# Shaping a nanobody against a Nocardia DUF4254 protein

The starting design is a nanobody whose three binding loops, CDR1 to CDR3, all rest on a DUF4254 domain-containing protein from Nocardia. Every structure and binding effect here comes from computation, not experiment.

Target: MTITTSPELVDARVPRDRVAAETTSDQHSLPDWHQLLAAFRGEIGRLPGDNLVTRWASDFASLHRVRHLNPNRSAEIDCRRRQIVILVDSWTETYVTTTSHGGSSRRSFGAAADLLAAAYVAAEYCLMAAEDASAAPVHAAWERVAELACRWNDLVAENPGRWQPSGVADQDRR

Starting design: QVQLVETGGGLVQPGGSLRLSCTASGFTVSNRFMTWYRQAPGKQRELVAVISAGDDRTNYTDSVRGRFTISRDNTKNMVYLQMNSLKPEDTAVYYCNVLASDSWGQGTQVTVSS

A model of the two together, with the target as the first chain:
Amino acid sequence: MTITTSPELVDARVPRDRVAAETTSDQHSLPDWHQLLAAFRGEIGRLPGDNLVTRWASDFASLHRVRHLNPNRSAEIDCRRRQIVILVDSWTETYVTTTSHGGSSRRSFGAAADLLAAAYVAAEYCLMAAEDASAAPVHAAWERVAELACRWNDLVAENPGRWQPSGVADQDRR
Amino acid sequence: QVQLVETGGGLVQPGGSLRLSCTASGFTVSNRFMTWYRQAPGKQRELVAVISAGDDRTNYTDSVRGRFTISRDNTKNMVYLQMNSLKPEDTAVYYCNVLASDSWGQGTQVTVSS
């Protein structure tokens, strides 16, 4: 099945003004937690023009769902998730973070996104397994998601200098 | 653009039945966890039913189990809520959504009154 609306032909040779102008700033910044959850829900991260981290977040969620349904494939899936963690971390080192030598610890944006995706998918299945879909264990699972989403936002906030803000860091007046 | 439109609400007597429909556009329902919520006047929105991605398993709150059935039709990109043995406490606006989304449609009013 060839999908003619598929962006397979989003030709890297010819990024045009209208496309580049709308997506350029998004391509260089980390998604916030709302965008990660939207990617886990399948609302964004579906198209080649989308921010790469949102696309990788969508992949994490898909992999965790397949892992849940197919425990005998867990080794294969875990290998693929680790590869995506590396891709996320390489991307963030290129476009977001500077060297972390000044920090007391290293953090992996890929591992943080993967953990949040795992918690999100676990909350989905907790909802399905609960005797009452509105019971306390279901609420607790979604509270875990919220906790990890906050930690993701903390990681993003710790890296404000990477954003190319020729207007943000200096422009409190605007 | 992602949209969900709920229809099929109405006024019904206790013990009656209604079937709610949710039409999705801008995404497909086939591999998503889809939900129904309801909100009675002065109350918080509460989960009613969920259908899982992939294997079409379902779950319900205890107040509706055995009376309500969630289903979907992937060819029409629709989600349904069949409501049987309706009670006055089922009176609410009913909303369809993707699980964990905070983007809500207008909903459809169900009123159960004798």
């Amino acid at each position: 099945m060839t999908i003619t609306t598929s962006p397979e032909l989003v030709d890297a040779r010819v990024p045009r003004d209208r496309v580049a102008a709308e997506t350029t700033s998004d391509q260089h910044s980390l998604p916030d937690w709302h965008q990660l959850l939207a990617a886990f829900r399948g609302e964004i991260g579906r198209l080649p023009g989308d921010n790469l981290v949102t696309r990788w977040a969508s992949d994490f969620a898909s992999l965790h769902r397949v892992r849940h349904l197919n425990p005998n494939r867990s080794a294969e899936i875990d290998c693929r998730r680790r590869q995506i963690v590396i891709l996320v971390d390489s991307w963030t080192e290129t476009y977001v973070t500077t060297t972390s030598h000044g920090g007391s610890s290293r953090r992996s944006f890929g591992a943080a996104a993967d953990l949040l995706a795992a918690a999100y998918v676990a909350a989905e299945y907790c909802l399905m397994a609960a005797e009452d879909a509105s019971a306390a264990p279901v609420h607790a699972a979604w509270e875990r998601v919220a906790e990890l989403a906050c930690r993701w936002n903390d990681l993003v906030a710790e890296n404000p200098g990477r954003w190319q803000p020729s207007g943000v860091a200096d422009q409190d007046r605007r | 653009q992602v949209q969900l439109v709920e229809t099929g609400g109405g006024l019904v007597q206790p013990g009656g039945s209604l079937r709610l429909s949710c039409t999705a556009s801008g995404f497909t329902v086939s591999n998503r966890f889809m939900t129904w919520y309801r909100q009675a006047p002065g109350k918080q929105r509460e989960l009613v039913a969920v259908i899982s991605a992939g294997d079409d398993r379902t779950n319900y709150t205890d107040s509706v189990r055995g009376r309500f059935t969630i289903s979907r039709d992937n060819t029409k990109n629709m989600v349904y809520l069949q409501m049987n043995s309706l009670k006055p406490e089922d009176t609410a606006v009913y909303y369809c959504n993707v699980l964990a989304s905070d983007s809500w449609g207008q909903g459809t009013q169900v009123t159960v009154s004798s």

Residues are numbered sequentially along each chain, not by an antibody scheme.

The binder's F33 (CDR1), V50 and S52 (CDR2), and L99 and A100 (CDR3) cover a largely hydrophobic, helical patch formed by target Y120, E124, L127, M128 and W142. On one side, binder R32, V98 and S101 meet the target around R41. On the other, binder N59, Y60 and R65 hydrogen-bond to the target backbone between L127 and A133. Each design below modifies the best design so far and is compared with it.

1. Frankly, is L99Y bad news for binding? Prediction: Yes, binding suffers greatly. The CDR3 leucine lies against target E124, L127 and W142, and its backbone hydrogen-bonds to Y120. With tyrosine, no reliable binding arrangement emerges. A rigid, polar-tipped ring may be too much for this spot.

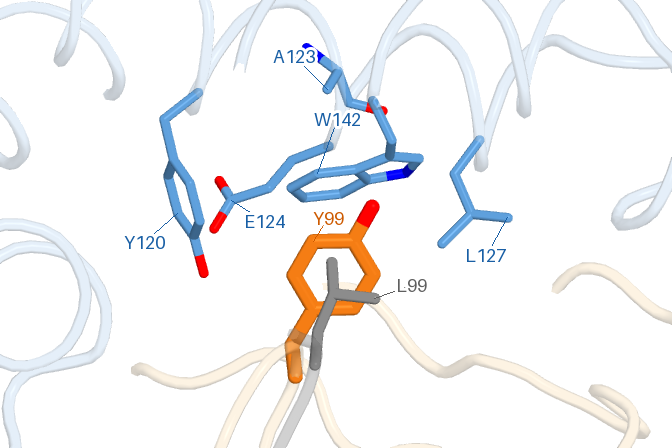
L99Y on the earlier design's pose beside target Y120, E124, L127 and W142, with the old side chain gray, the new one orange and target residues blue. Dashes in these pictures mark polar contacts in a single prediction; only those that persist from model to model count as bonds in the text.

2. Consider G26Y. Does it raise, lower or preserve binding? Prediction: It raises it. Neither residue at this CDR1 position keeps hold of the target. Elsewhere, binder D102 gains a hydrogen bond to target H34, and binder R32 no longer sits near the similarly charged target R46. The benefit may be indirect, perhaps through a reshaped loop. G26Y is carried forward.

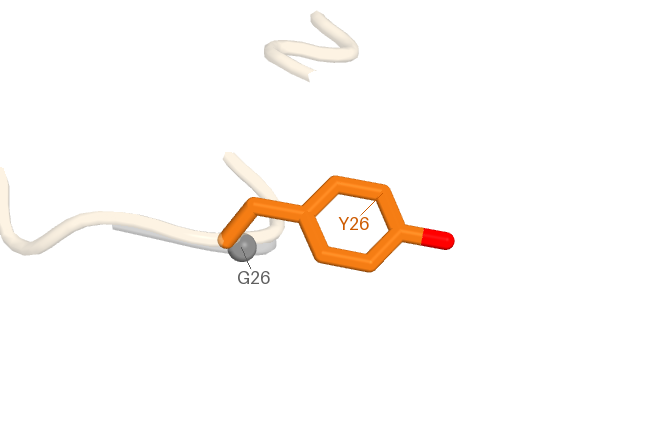
G26Y, with the earlier binder laid onto the variant's pose and no target residue near enough to draw.

3. L99F: keep or toss? Prediction: Toss; binding worsens sharply. In the best design so far, leucine touches target L127 and W142. Phenylalanine keeps both, adds Y120, A123 and E124, and makes a backbone hydrogen bond to Y120. These contacts do not explain the loss, though the ring may crowd the site.

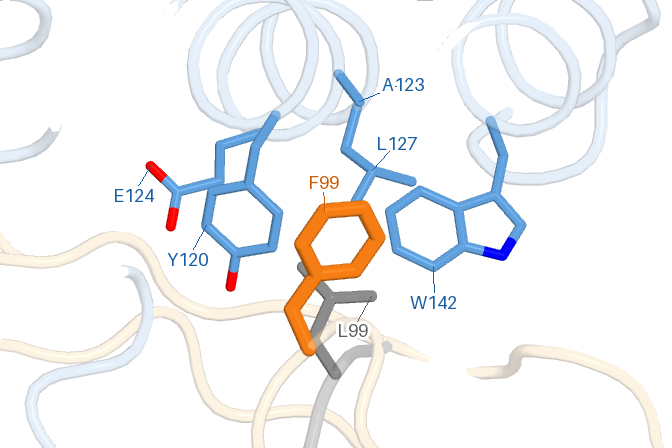
L99F among target Y120, A123, E124, L127 and W142.

4. Should R32G be considered a downgrade? Prediction: No, an upgrade. The CDR1 arginine leans on target E43, whereas glycine only grazes R41. The binder shifts, bringing its V2 against target E43 and its F27 against G42 and E43, while its N59, Y60 and D62 give up contacts with target D132 and A133. Removing a long, positive side chain near target R41 and R46 may let CDR1 settle better. R32G joins G26Y.

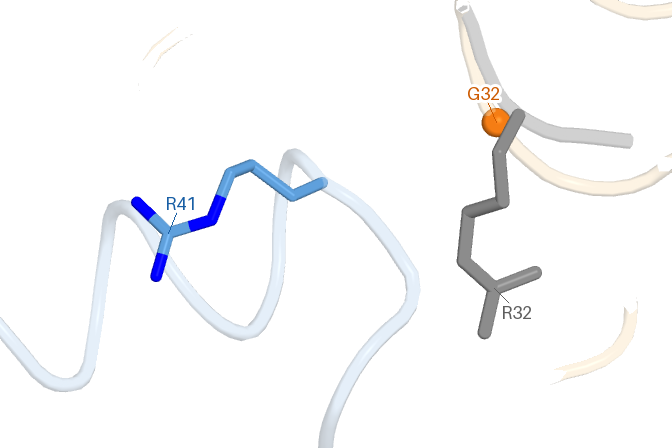
R32G near target R41, with the earlier binder laid onto the variant's pose.

5. Is V50L worth making? Prediction: Probably not; binding falls steeply. Valine and leucine both meet target L127 and M128, but with leucine, binder S52 loses its contact with M128. One extra carbon may be enough to hold CDR2 away from the helix.

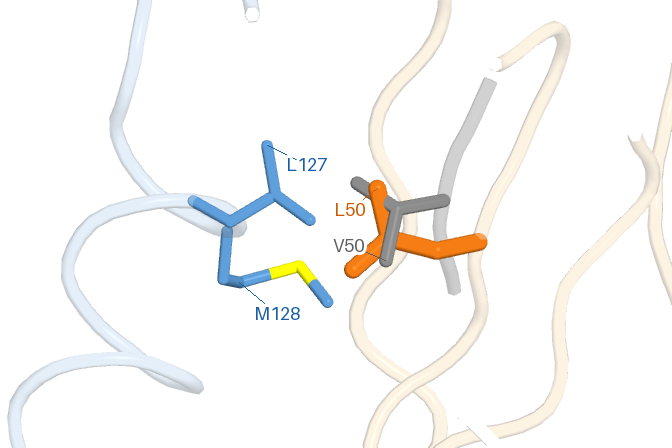
V50L against target L127 and M128.

6. Would you keep L99Q or drop it? Prediction: Drop it; binding suffers badly. Glutamine retains the backbone bond to target Y120 and the contacts with L127 and W142, but loses E124. The binder moves, and its Y60 regains a backbone bond to target A133. A polar amide is probably a poor substitute for leucine between hydrophobic neighbors.

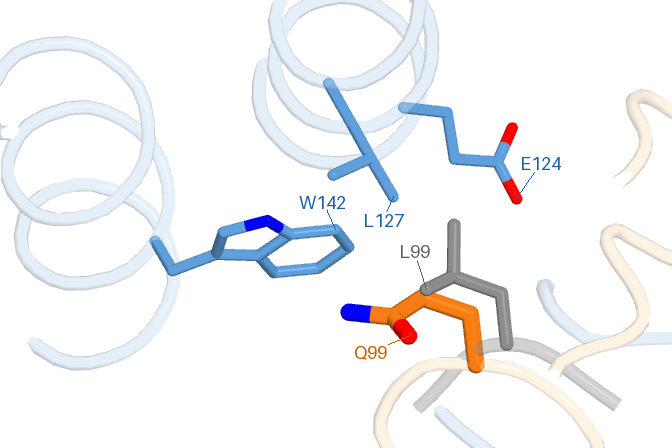
L99Q beside target E124, L127 and W142.

7. Does F33R spell trouble for binding? Prediction: Yes, binding drops heavily. The CDR1 phenylalanine spreads over target E124, Y125 and M128. Arginine forms a salt bridge with E124, but leaves the other two and brings its positive charge near target R65. Binder residues 60 to 62 gain contacts with target residues 132 to 134, while binder F27, L99 and S101 each lose one. The salt bridge apparently cannot replace the ring's broad packing.

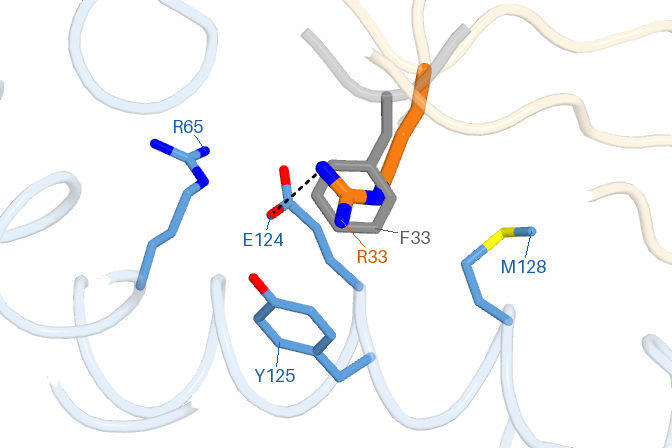
F33R among target R65, E124, Y125 and M128.

8. Consider R57M/T58L. Which way does binding move? Prediction: Far down. In CDR2, R57 only brushes target L69 and M128, and methionine there makes fuller contact with M128. Position 58 skims M128 both before and after, and the binder shifts. The contacts offer no clear explanation, and neither change can be blamed alone.

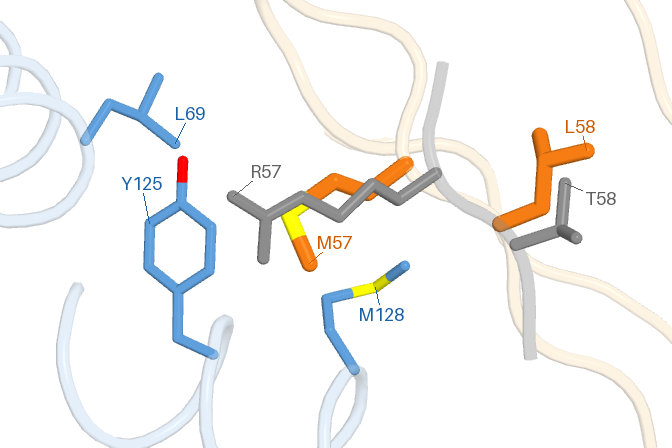
R57M/T58L near target L69, Y125 and M128.

9. L99D: keep or toss, as far as binding goes? Prediction: Toss; binding is much worse. Leucine's fit against target E124, L127 and W142 gives way to a complex that cannot be modelled with confidence. Aspartate would put a short, negative side chain in a hydrophobic site beside the negative E124, a likely double penalty.

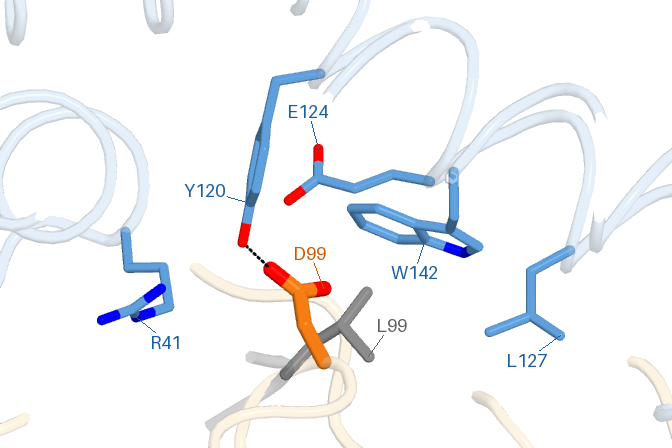
L99D with target R41, Y120, E124, L127 and W142.

10. Is F33L/V50F a step down from the best design so far? Prediction: Yes, a large one. Binder F33 covers target E124, Y125 and M128, while V50 covers L127 and M128. With one shrunk and the other enlarged, the binder finds no dependable placement. Shape probably matters as well as hydrophobicity, though this design cannot separate the two changes.

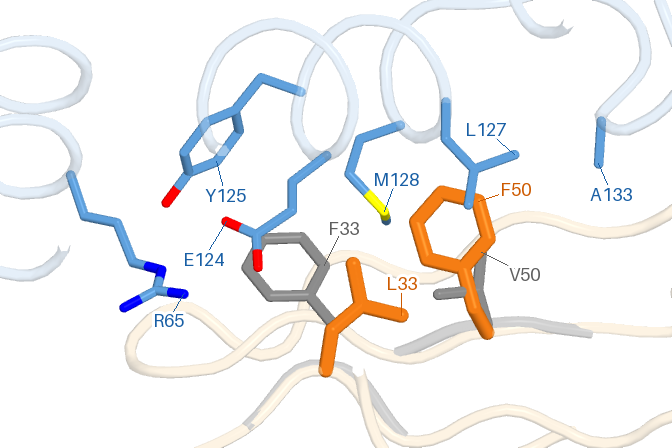
F33L/V50F on the earlier design's pose, near target R65, E124, Y125, L127, M128 and A133.

11. Is A100G worth a try? Prediction: Probably not; binding falls. Glycine preserves this CDR3 position's backbone hydrogen bond to target R41, but loses alanine's contacts with Y120 and W142. That single methyl group seems to fill useful space against the two aromatic rings.

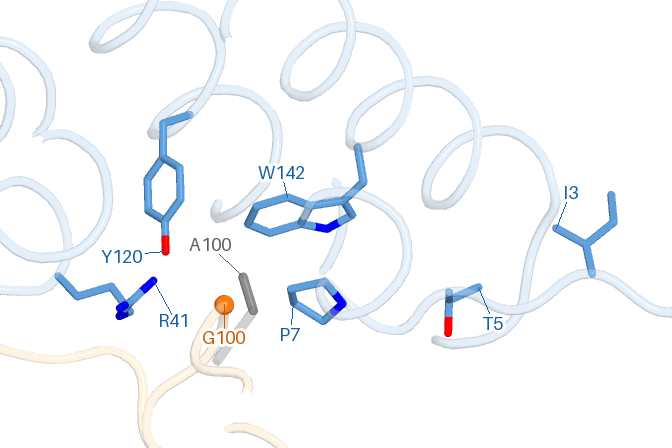
A100G with target R41, Y120 and W142, and nearby I3, T5 and P7.

12. Would you keep or drop S52M/V98E? Prediction: Drop it; binding suffers severely. Binder S52 rests on target M128, and binder V98 on target R41. Glutamate could in principle pair with that arginine, yet the variant yields no convincing complex. Crowding by methionine or a poorly placed charge could be responsible.

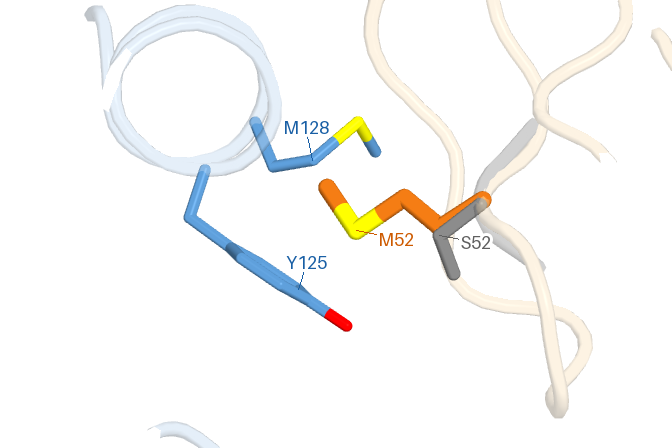
S52M on the earlier design's pose, near target Y125 and M128.

13. Is V98P bad news for binding? Prediction: Yes, binding is far weaker. Valine lies along target R41, while proline makes no lasting contact. Proline also restricts the backbone and removes its NH group, which may distort CDR3 just ahead of L99 and A100.

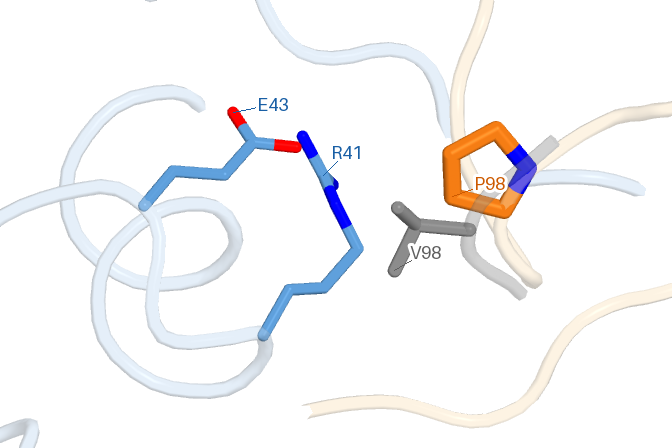
V98P near target R41 and E43.

14. Consider F33L alone. Does it raise, lower or preserve binding? Prediction: It lowers it greatly. Without the ring over target E124, Y125 and M128, the binder's position becomes uncertain. This change is thus damaging even without V50F. Together with F33R, it suggests that the site needs a broad, flat side chain.

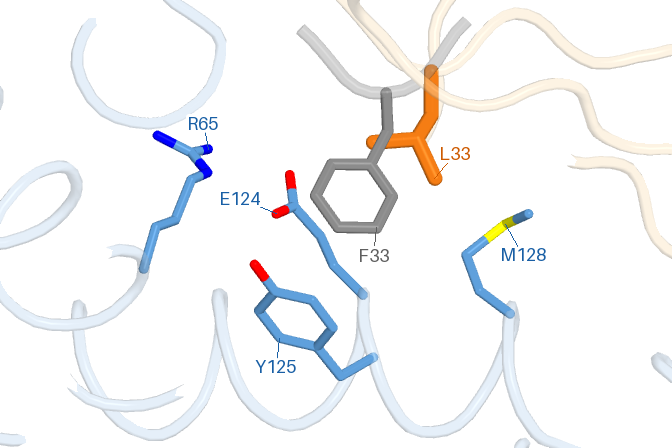
F33L among target R65, E124, Y125 and M128.

15. G54L/R57K: keep or toss? Prediction: Keep; binding improves. In CDR2, G54 has no stable contact, but leucine reaches target L69. Lysine at 57 retains arginine's glancing contact with target M128 and loses the one with L69. The new leucine pairing is a plausible source of the gain, though neither change is tested alone. Both are carried forward.

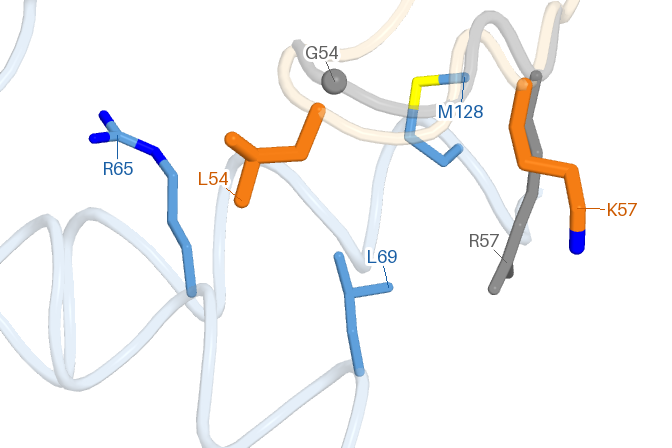
G54L/R57K near target R65, L69 and M128.

16. Does F27P count as a downgrade? Prediction: Yes, a major one. The CDR1 phenylalanine lies on target G42 and E43, and proline holds neither. The binder shifts, its Y60 and D62 engaging target A133 and D132 while its S52 leaves M128. Losing the ring, constraining the loop, or both may unseat this edge of the interface.

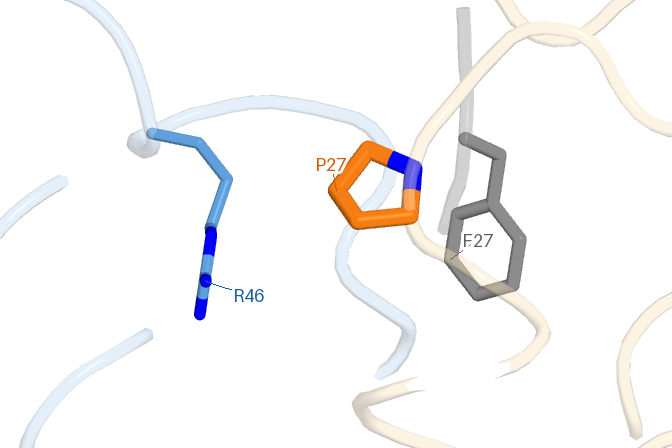
F27P near target R46, with the earlier binder laid onto the variant's pose.

The best design overall is G26Y/R32G/G54L/R57K, predicted to bind far better than the start and with a confidently modelled interface.

Final design: QVQLVETGGGLVQPGGSLRLSCTASYFTVSNGFMTWYRQAPGKQRELVAVISALDDKTNYTDSVRGRFTISRDNTKNMVYLQMNSLKPEDTAVYYCNVLASDSWGQGTQVTVSS

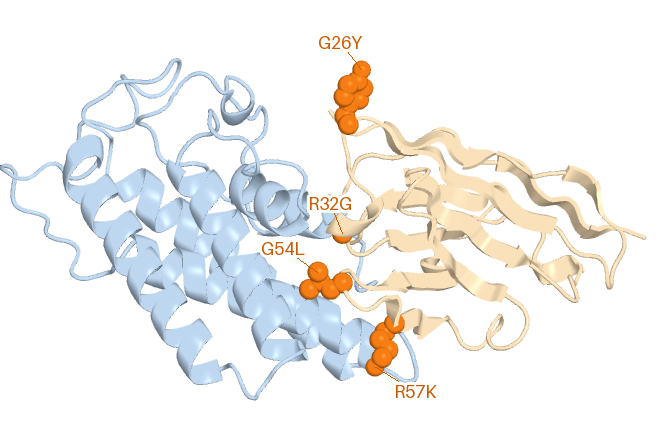
The final complex, with the target pale blue, the binder pale orange and side chains that differ from the start as orange spheres.

For this target, the predictions favor closely fitted hydrophobic side chains at the center. Binder L99 suits target L127 and W142 better than the aromatic, polar or charged replacements tried, and A100 supplies a methyl group for Y120 and W142. Binder F33 provides a ring over target E124, Y125 and M128, with compact V50 beside L127 and M128. Binder N59 and R65 add hydrogen bonds to the target backbone.

At the edges, the predictions favor binder F27 on target G42 and E43, V98 on target R41, tyrosine at 26, glycine over arginine at 32, and L54, which reaches target L69, together with K57. They argue against extra bulk at 50 or 99, charge at 33 or 99, and proline at 27 or 98. Added contacts alone are a poor guide: the bond from binder Y60 to target A133 returns in several designs predicted to bind much worse.